# Shaping a nanobody against an ArsR-type helix-turn-helix protein

The target, a bacterial HTH ArsR-type domain-containing protein: MRRIVLEERARILRALGTGSRMQILEILKAGPLEVGALAQQIDISQSAVSQHLKVLKELNLVSDRRRSYFIYYSLNPQEFARLEEMMMAVCRISSERSLRRVRRERLSALRDQLKAELERVQQALSMLKEEEEA

The starting binder, a 119-residue nanobody (VHH): QVQLVESGGGLVQPGGSLRLSCAASGSIYIPNRMGWYRQAPGEQRESVASMNIVGITAYADSVKGRFTISRDNAKNTVALQMNSLKPEDTAVYYCHALLEVGGDIYDYWGQGTQVTVSS

Backbone model:
Amino acid sequence: MRRIVLEERARILRALGTGSRMQILEILKAGPLEVGALAQQIDISQSAVSQHLKVLKELNLVSDRRRSYFIYYSLNPQEFARLEEMMMAVCRISSERSLRRVRRERLSALRDQLKAELERVQQALSMLKEEEEA
Amino acid sequence: QVQLVESGGGLVQPGGSLRLSCAASGSIYIPNRMGWYRQAPGEQRESVASMNIVGITAYADSVKGRFTISRDNAKNTVALQMNSLKPEDTAVYYCHALLEVGGDIYDYWGQGTQVTVSS
């Protein structure tokens, strides 16, 4: 793995490790938006939103477009596709046997979680039935 | 060119209600967002409410619980139900649409409709 690739991955991951920047990206998934509207949805100042957008733009994760009264920011879909590939490469392990075991363990944990939730719902319904009969 | 036609503004007493309506014409695309901005004299234009193409809404804190946005994507229309109106809601209200087509962003604005909340 070339050092330049690893350094670029680390830079992107550091930038994404900020809660406010993740919130901005999540909001922009619903379409373009200007700084004022973003600040209204996030509990930080417009100047803080602008600083986060500057970082995201330097990483090519968002682009800006100046129109009428506002600058609109939108996600760059090609860069998010590259980000998805990068995350898969970061998480990749070399063994199919290891991957199948991890997948089985995840599915078993999900099954246990759903089973526990089903039992809680069934108990709540039984308690409501007992109250009606009392 | 997309044209936005607003209606429903006017004068109302505090605590009253108004319903704003806006229709977009001249586009074969459904806008990514439609919504409302407002501007009081001497202030900057600010977002009030918006709804994206899948129905996710956003509201300014000052109007949450009082205003309700609705959207009909088939007709490219958006409406704003404004309840429990306050004098600070007095402003010109602008219909707004954003289209993202081919990697470009197009914004469109109505001419504005005056909302006045006064006793």
């Amino acid at each position: 793995m070339r050092r330049i690739v690893l350094e670029e991955r680390a830079r992107i991951l550091r930038a994404l490790g900020t809660g406010s920047r993740m919130q901005i990206l999540e909001i922009l998934k619903a379409g373009p938006l200007e700084v004022g509207a973003l600040a209204q949805q996030i509990d930080i100042s417009q100047s803080a939103v602008s600083q986060h957008l500057k970082v995201l733009k330097e990483l090519n994760l968002v682009s800006d477009r100046r129109r009428s009264y506002f600058i609109y920011y939108s996600l760059n879909p090609q860069e998010f596709a590259r980000l998805e590939e990068m995350m898969m490469a970061v998480c990749r392990i070399s063994s199919e046997r290891s991957l199948r075991r991890v997948r089985r363990e995840r599915l078993s944990a999900l099954r246990d979680q759903l089973k526990a939730e089903l039992e809680r719902v069934q108990q709540a319904l039984s308690m409501l039935k007992e109250e009606e009969e009392a | 060119q997309v044209q936005l036609v607003e209606s429903g503004g006017g004068l109302v007493q505090p605590g009253g209600s108004l319903r704003l309506s806006c229709a977009a014409s001249g586009s074969i695309y459904i806008p990514n967002r439609m919504g409302w901005y407002r501007q009081a004299p001497g202030e900057q234009r600010e977002s009030v409410a918006s709804m994206n193409i899948v129905g996710i809404t956003a509201y300014a804190d000052s109007v949450k619980g009082r205003f309700t946005i609705s959207r009909d994507n088939a007709k490219n229309t958006v409406a704003l139900q404004m309840n429990s109106l306050k004098p600070e809601d007095t402003a010109v209200y602008y219909c707004h649409a954003l289209l993202e087509v081919g990697g470009d962003i197009y914004d469109y604005w109505g001419q504005g409709t005056q909302v006045t909340v006064s006793s």

Residues are numbered sequentially along each chain, not by an antibody scheme. All structures and binding outcomes here are model predictions rather than experimental measurements.

The site on the target combines loop residues Pro32, Leu33, Glu34 and Tyr69, strand residues Arg65, Arg67, Phe70 and Tyr72, and helical residues Ala30, Gln40 and Gln41. Of the binder's three complementarity-determining regions, CDR3 covers Pro32, Tyr72 and both arginines, CDR1 reaches Leu33, and CDR2 meets Ala30 and Gln41. The binder's framework contacts Glu34, Gln40, Tyr69 and Phe70.

Each mutant is made from the best design so far and compared with it.

## 1. Asn52His

Binder Asn52, in CDR2, rests against target Ala30. With Asn52His, the binder likely ranks below the starting design. The model cannot place this mutant reliably, so its contacts are unknown, but the larger ring may fit poorly beside the helix. Asn52 stays.

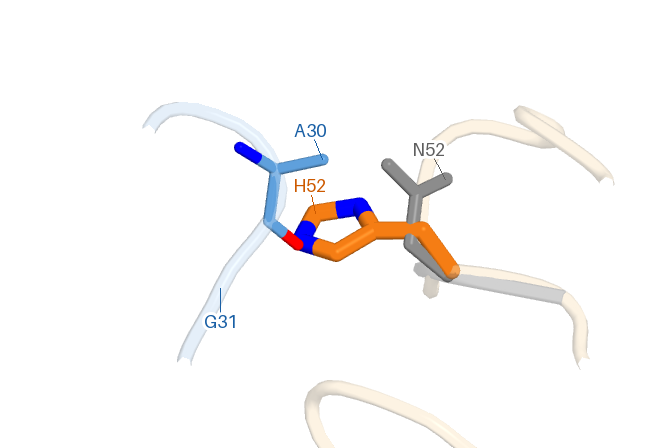
Asn52His on the earlier design's pose, with the old side chain gray, the new one orange, and target Ala30 and Gly31 blue. Only one of the repeated predictions is pictured each time, with dashes for its possible hydrogen bonds; the text goes by what most predictions agree on, which may be fewer bonds.

## 2. Tyr29Phe/Ile53Ser/Val101Leu

These binder positions lie in CDR1, CDR2 and CDR3 respectively, and none touches the target consistently. Together, the mutations are predicted to make the nanobody bind better, and all three are carried forward.

The new residues also lack steady contacts, so direct interactions do not explain the gain. An effect on loop shape is possible, but no single mutation can take the credit.

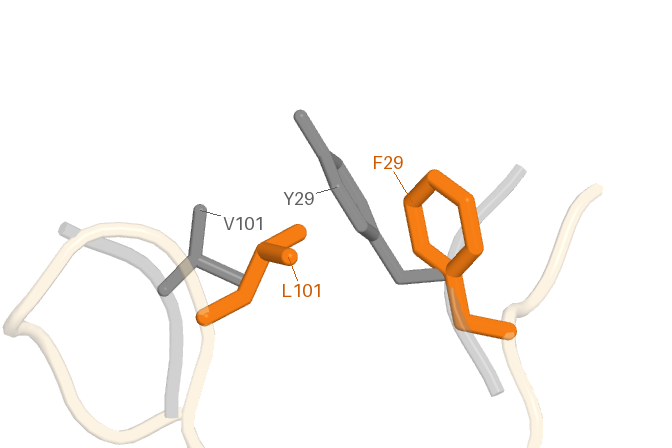
Tyr29Phe and Val101Leu, with no target residue near enough to draw.

## 3. Leu98Glu

Leu98, in CDR3, lies against the rings of target Pro32 and Tyr72. In the Leu98Glu mutant, predicted binding is far weaker than in the best design so far. No dependable pose emerges. A carboxylate here would probably have to shed water without gaining a compensating partner, a cost that nonpolar leucine avoids. Leu98 is kept.

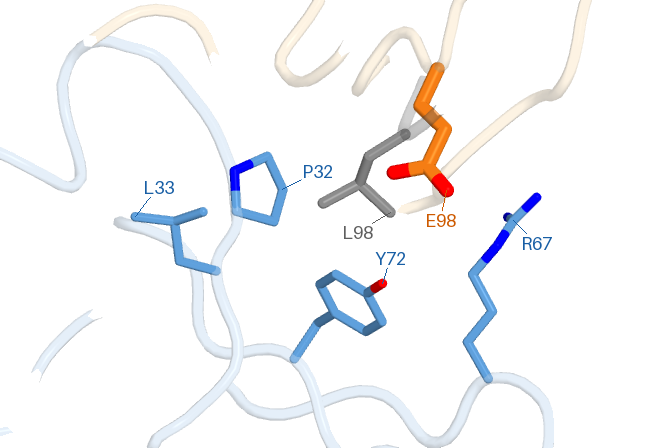
Leu98Glu with target Pro32, Leu33, Arg67 and Tyr72.

## 4. Asp107Asn

Asp107, in CDR3, sits against target Arg67 and Tyr72 and hydrogen-bonds to target Ser68 and Tyr72. Once Asp107Asn is introduced, the nanobody is expected to bind much more weakly, and the mutation is dropped.

The mutant's placement is uncertain. Asparagine is nearly the same size as aspartate, but it is neutral and swaps an acceptor oxygen for a donor group. The loss therefore suggests that negative charge near Arg67, or the hydrogen-bonding pattern, matters.

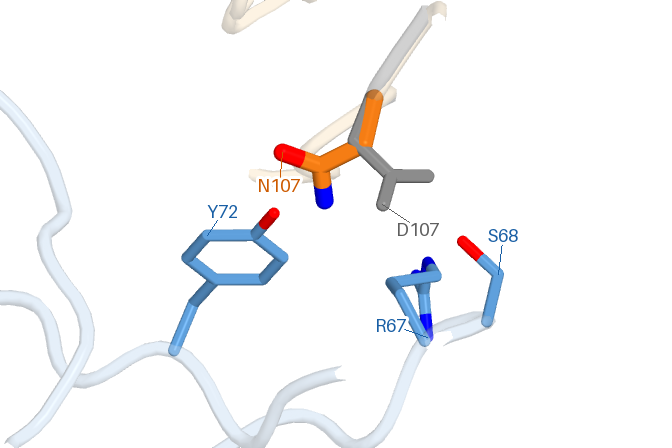
Asp107Asn on the earlier design's pose, beside target Arg67, Ser68 and Tyr72.

## 5. Gly103Ile

Gly103, in CDR3, makes a backbone hydrogen bond to target Arg65. The computed result for Gly103Ile is weaker binding. Isoleucine only grazes Arg65, while binder Asn52 loses its contact with target Ala30 and binder Asp104 loses its salt bridge to target Arg67. A branched side chain may restrict a loop conformation that glycine allows. Gly103 remains.

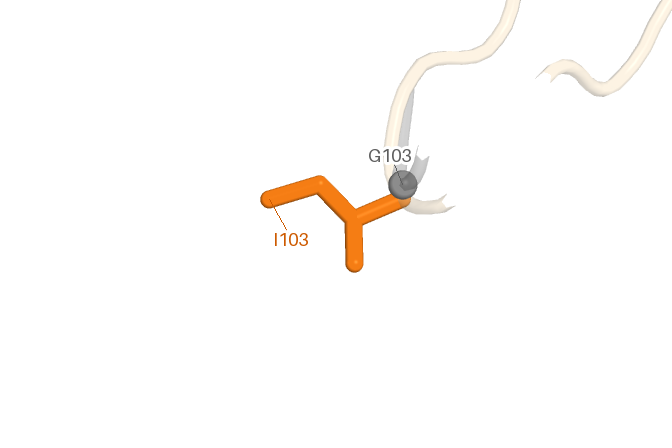
Gly103Ile, with no target residue close enough to show.

## 6. Ile105Val

Ile105, in CDR3, nestles among target Pro32, Arg65 and Tyr72 and makes a backbone hydrogen bond to target Arg67. With Ile105Val, the binder likely ranks alongside the best design so far. Valine preserves all these contacts, suggesting that a slightly smaller branched hydrocarbon suffices. With no clear gain, Ile105 is retained.

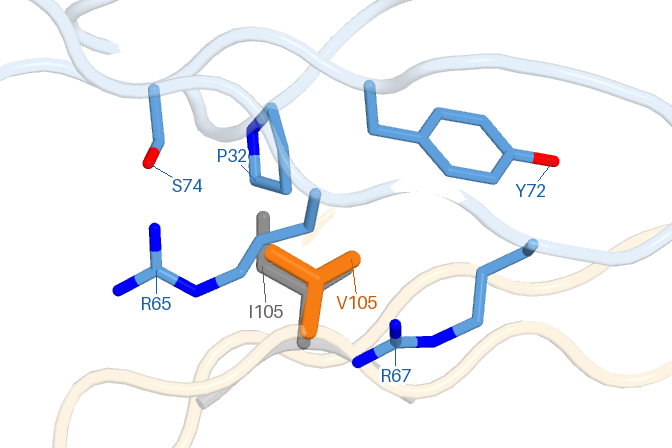
Ile105Val with the old binder laid onto the new pose, among target Pro32, Arg65, Arg67, Tyr72 and Ser74.

## 7. Val54Asn

Val54, in CDR2, has no lasting contact with the target. Val54Asn is predicted to make the nanobody bind better, and this mutant becomes the best design so far.

Asn54 has no steady partner either, although binder Asn32 now touches target Gly31. The benefit appears indirect: a polar residue may suit this position better or subtly shift the neighboring loops.

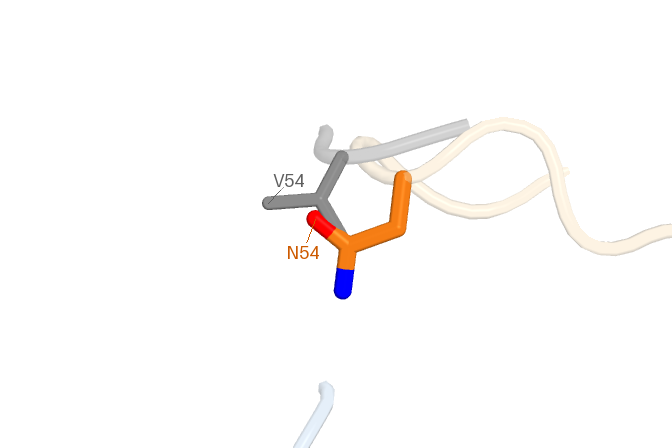
Val54Asn, with no target residue within drawing distance.

## 8. Gly103Asp

In the current design, binder Gly103 only brushes target Arg65. In the Gly103Asp mutant, modelled binding is weaker, so glycine stays.

Asp103 makes a backbone hydrogen bond to Arg65, so the contacts do not account for the loss. Both a nonpolar and an acidic replacement fare worse, which suggests that glycine's backbone freedom is the useful property.

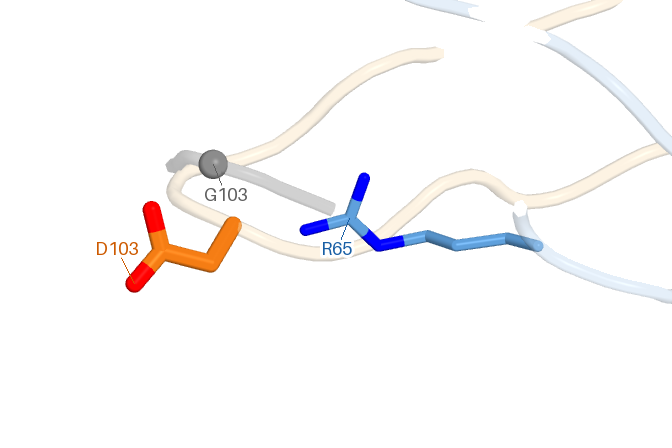
Gly103Asp beside target Arg65.

## 9. Asp107Asn

This mutation now falls in the design carrying Asn54, where binder Asp107 contacts target Arg67 and Tyr72 and hydrogen-bonds to the latter. Once Asp107Asn is introduced, the nanobody again becomes a much weaker predicted binder. It has no reliable pose, and the same result in two backgrounds strengthens the inference that the carboxylate matters. Asp107 is kept.

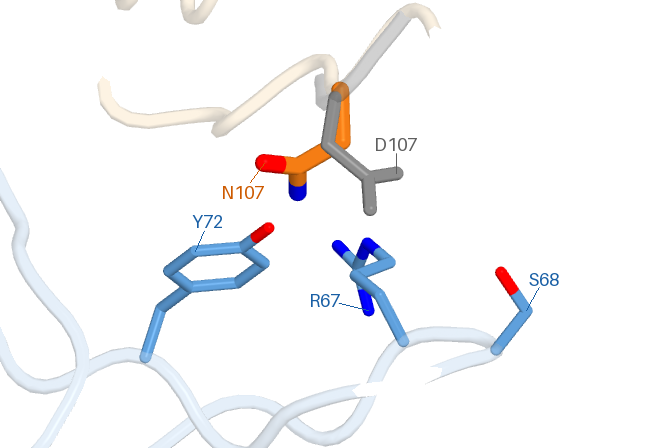
Asp107Asn overlaid on the earlier pose, with target Arg67, Ser68 and Tyr72.

## 10. Arg33Val/Tyr59Thr/Asp107Met

Binder Arg33, in CDR1, leans on target Leu33 and hydrogen-bonds to the target backbone at Ile27, Gly31 and Pro32. Tyr59, in CDR2, lightly touches target Gln40, and binder Asp107 engages target Arg67 and Tyr72. The computed result is far weaker binding, and the set is discarded.

The model finds no convincing arrangement. Valine cannot supply arginine's side-chain hydrogen bonds, and methionine removes the carboxylate. The latter alone might suffice, given Asp107Asn, but the three effects cannot be separated.

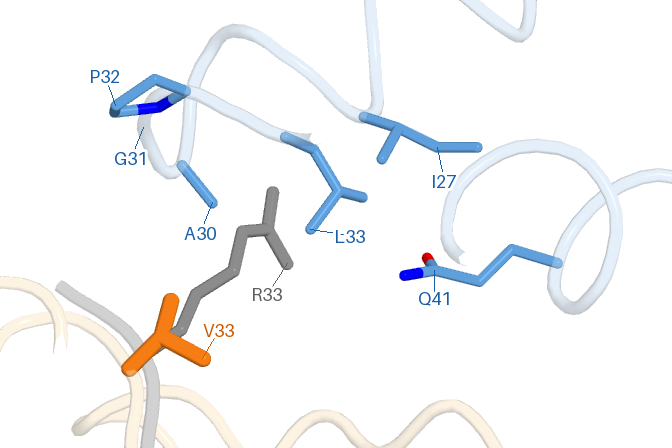
Arg33Val on the earlier pose, with target Ile27, Ala30, Gly31, Pro32, Leu33 and Gln41.

## 11. Asn52Ser/Asp104Tyr/Ile105Glu

Binder Asn52 touches target Ala30. In CDR3, Asp104 forms a salt bridge with target Arg67, and Ile105 sits among target Pro32, Arg65 and Tyr72. With all three mutations, the binder likely ranks far below the best design so far.

The new contacts cannot be assigned with confidence. Losing the salt bridge and placing a charge against nonpolar rings are both plausible causes, though neither is isolated. None of the mutations is kept.

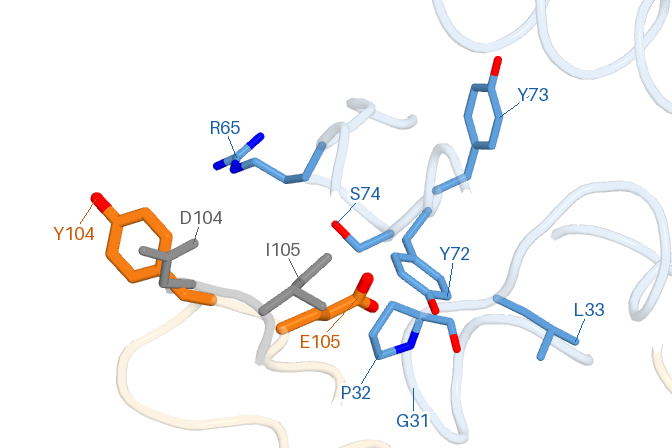
Ile105Glu and Asp104Tyr on the earlier pose, with target residues including Pro32, Arg65 and Tyr72.

## 12. Ile105Thr

Binder Ile105 still lies against target Pro32, Arg65 and Tyr72, with its backbone hydrogen bond to target Arg67. Ile105Thr is predicted to make the nanobody bind much worse, so isoleucine stays.

Threonine keeps these contacts. Elsewhere, binder Arg33 gains a contact with target Ala30, while binder Asn32 loses target Gly31. These shifts hardly explain so large a drop, but the comparison with valine offers a clue. Threonine has almost the same shape, with a hydroxyl replacing a methyl, so the likely cost is burying a polar group.

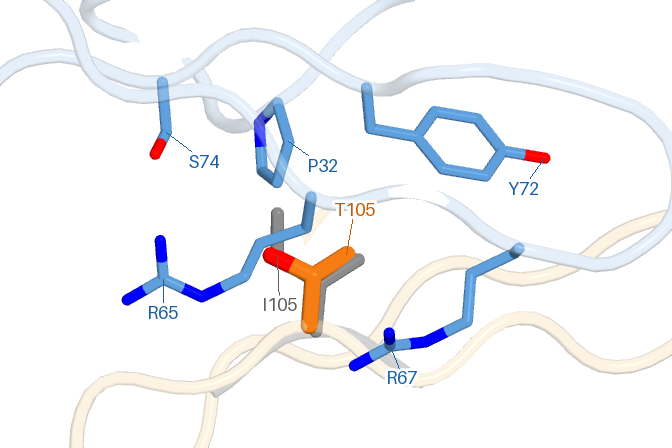
Ile105Thr among target Pro32, Arg65, Arg67, Tyr72 and Ser74.

## 13. Asn52Lys/Gly103Ala/Ile105Thr

On the binder, Asn52 meets target Ala30, Gly103 skims target Arg65, and Ile105 covers the patch around target Pro32 and Tyr72. In this triple mutant, binding is expected to be far weaker, and the design is set aside.

No trustworthy pose is available. Ile105Thr causes a large predicted loss alone and could explain this one, so little can be learned about the other two mutations.

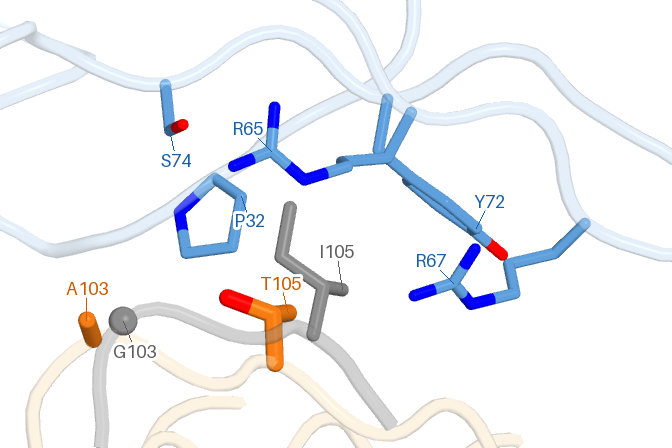
Ile105Thr and Gly103Ala on the earlier pose, near target Pro32, Arg65, Arg67 and Tyr72.

## 14. Tyr59Glu/Asp104Leu/Ile105Val

On the binder, Tyr59 grazes target Gln40, Asp104 pairs with target Arg67, and Ile105 rests on target Pro32, Arg65 and Tyr72. Once these mutations are introduced, the nanobody becomes a weaker binder in the model, and none is carried forward.

Val105 preserves isoleucine's contacts, but Glu59 has no steady partner, and Leu104 gives up the salt bridge for a glancing contact with target Arg65. Binder Asn52 gains a hydrogen bond to the target's Ala30 backbone, while CDR1 loses contacts with target Ile27 and Gly31. Since Ile105Val is neutral alone in an earlier background, the loss probably comes from position 59, position 104 or both.

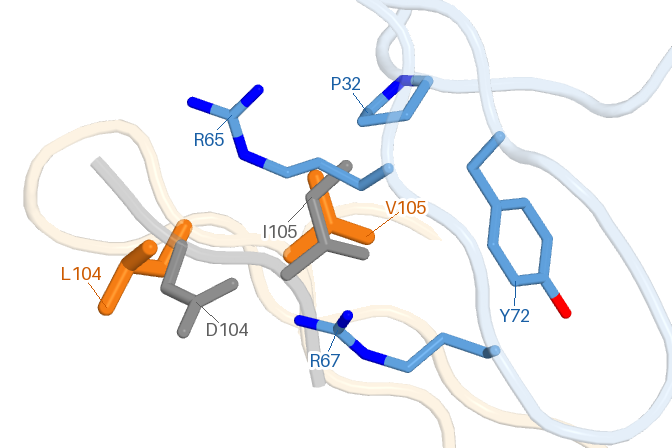
Ile105Val and Asp104Leu with the old binder laid onto the new pose, beside target Pro32, Arg65, Arg67 and Tyr72.

## 15. Ala58Leu

Ala58, in CDR2, touches target Gln41. The computed result for Ala58Leu is tighter binding, and the mutation is kept.

Leucine retains that contact and also reaches target Leu33, plausibly covering nonpolar surface that alanine is too short to reach. Binder Arg33 and Asn52 gain hydrogen bonds to the backbone of target Ala30, and binder Ile56 settles against the same residue. In exchange, Arg33 loses its bonds to target Ile27 and Gly31, and binder Asn32 leaves Gly31. The gain may reflect this rearrangement as well as the added packing.

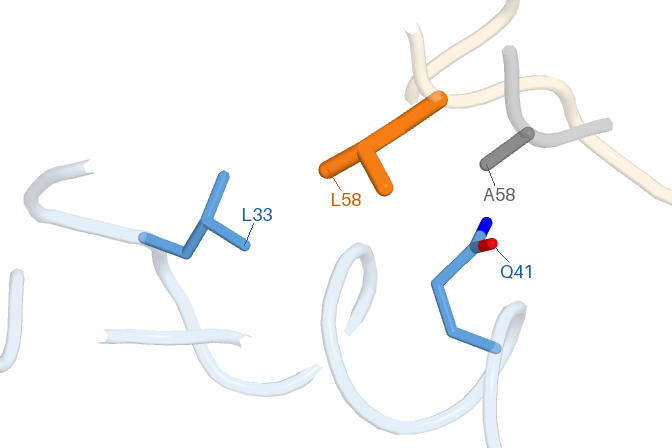
Ala58Leu with target Leu33 and Gln41.

## The best design and what the target wants

The best design overall carries Tyr29Phe/Ile53Ser/Val54Asn/Ala58Leu/Val101Leu: QVQLVESGGGLVQPGGSLRLSCAASGSIFIPNRMGWYRQAPGEQRESVASMNSNGITLYADSVKGRFTISRDNAKNTVALQMNSLKPEDTAVYYCHALLELGGDIYDYWGQGTQVTVSS

It is predicted to bind far better than the starting nanobody, with moderate confidence in the modelled interface.

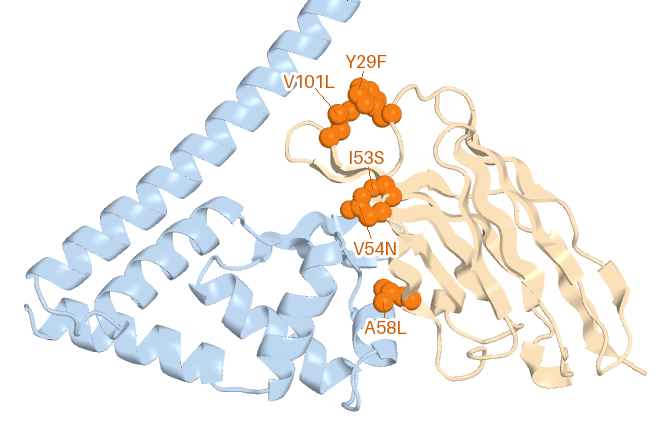
The final complex, with the target pale blue, the binder pale orange, and side chains that differ from the start as orange spheres.

The predictions favor a CDR3 that presents nonpolar side chains to target Pro32 and Tyr72: leucine at binder position 98, and isoleucine or valine at 105. Beside the target's Arg65 and Arg67, they favor aspartate at binder position 107 and glycine at 103. Binder Asp104 bridges both arginines and probably helps, although it is changed only in combinations.

Around target Ala30, Leu33 and Gln41, the predictions favor leucine over alanine at binder position 58 and asparagine over histidine at 52. Binder Arg33 hydrogen-bonds to the target backbone here but is never changed alone. Binder His96 and framework residues Tyr37, Arg45, Ser47 and Trp109 also line the interface, and their preferences remain untested. Loop positions without steady target contacts can improve predicted binding too.

The changes that the predictions argue against are glutamate at binder position 98, polar side chains at 105, replacement of Gly103, and loss of the Asp107 carboxylate, even to a residue of nearly identical shape.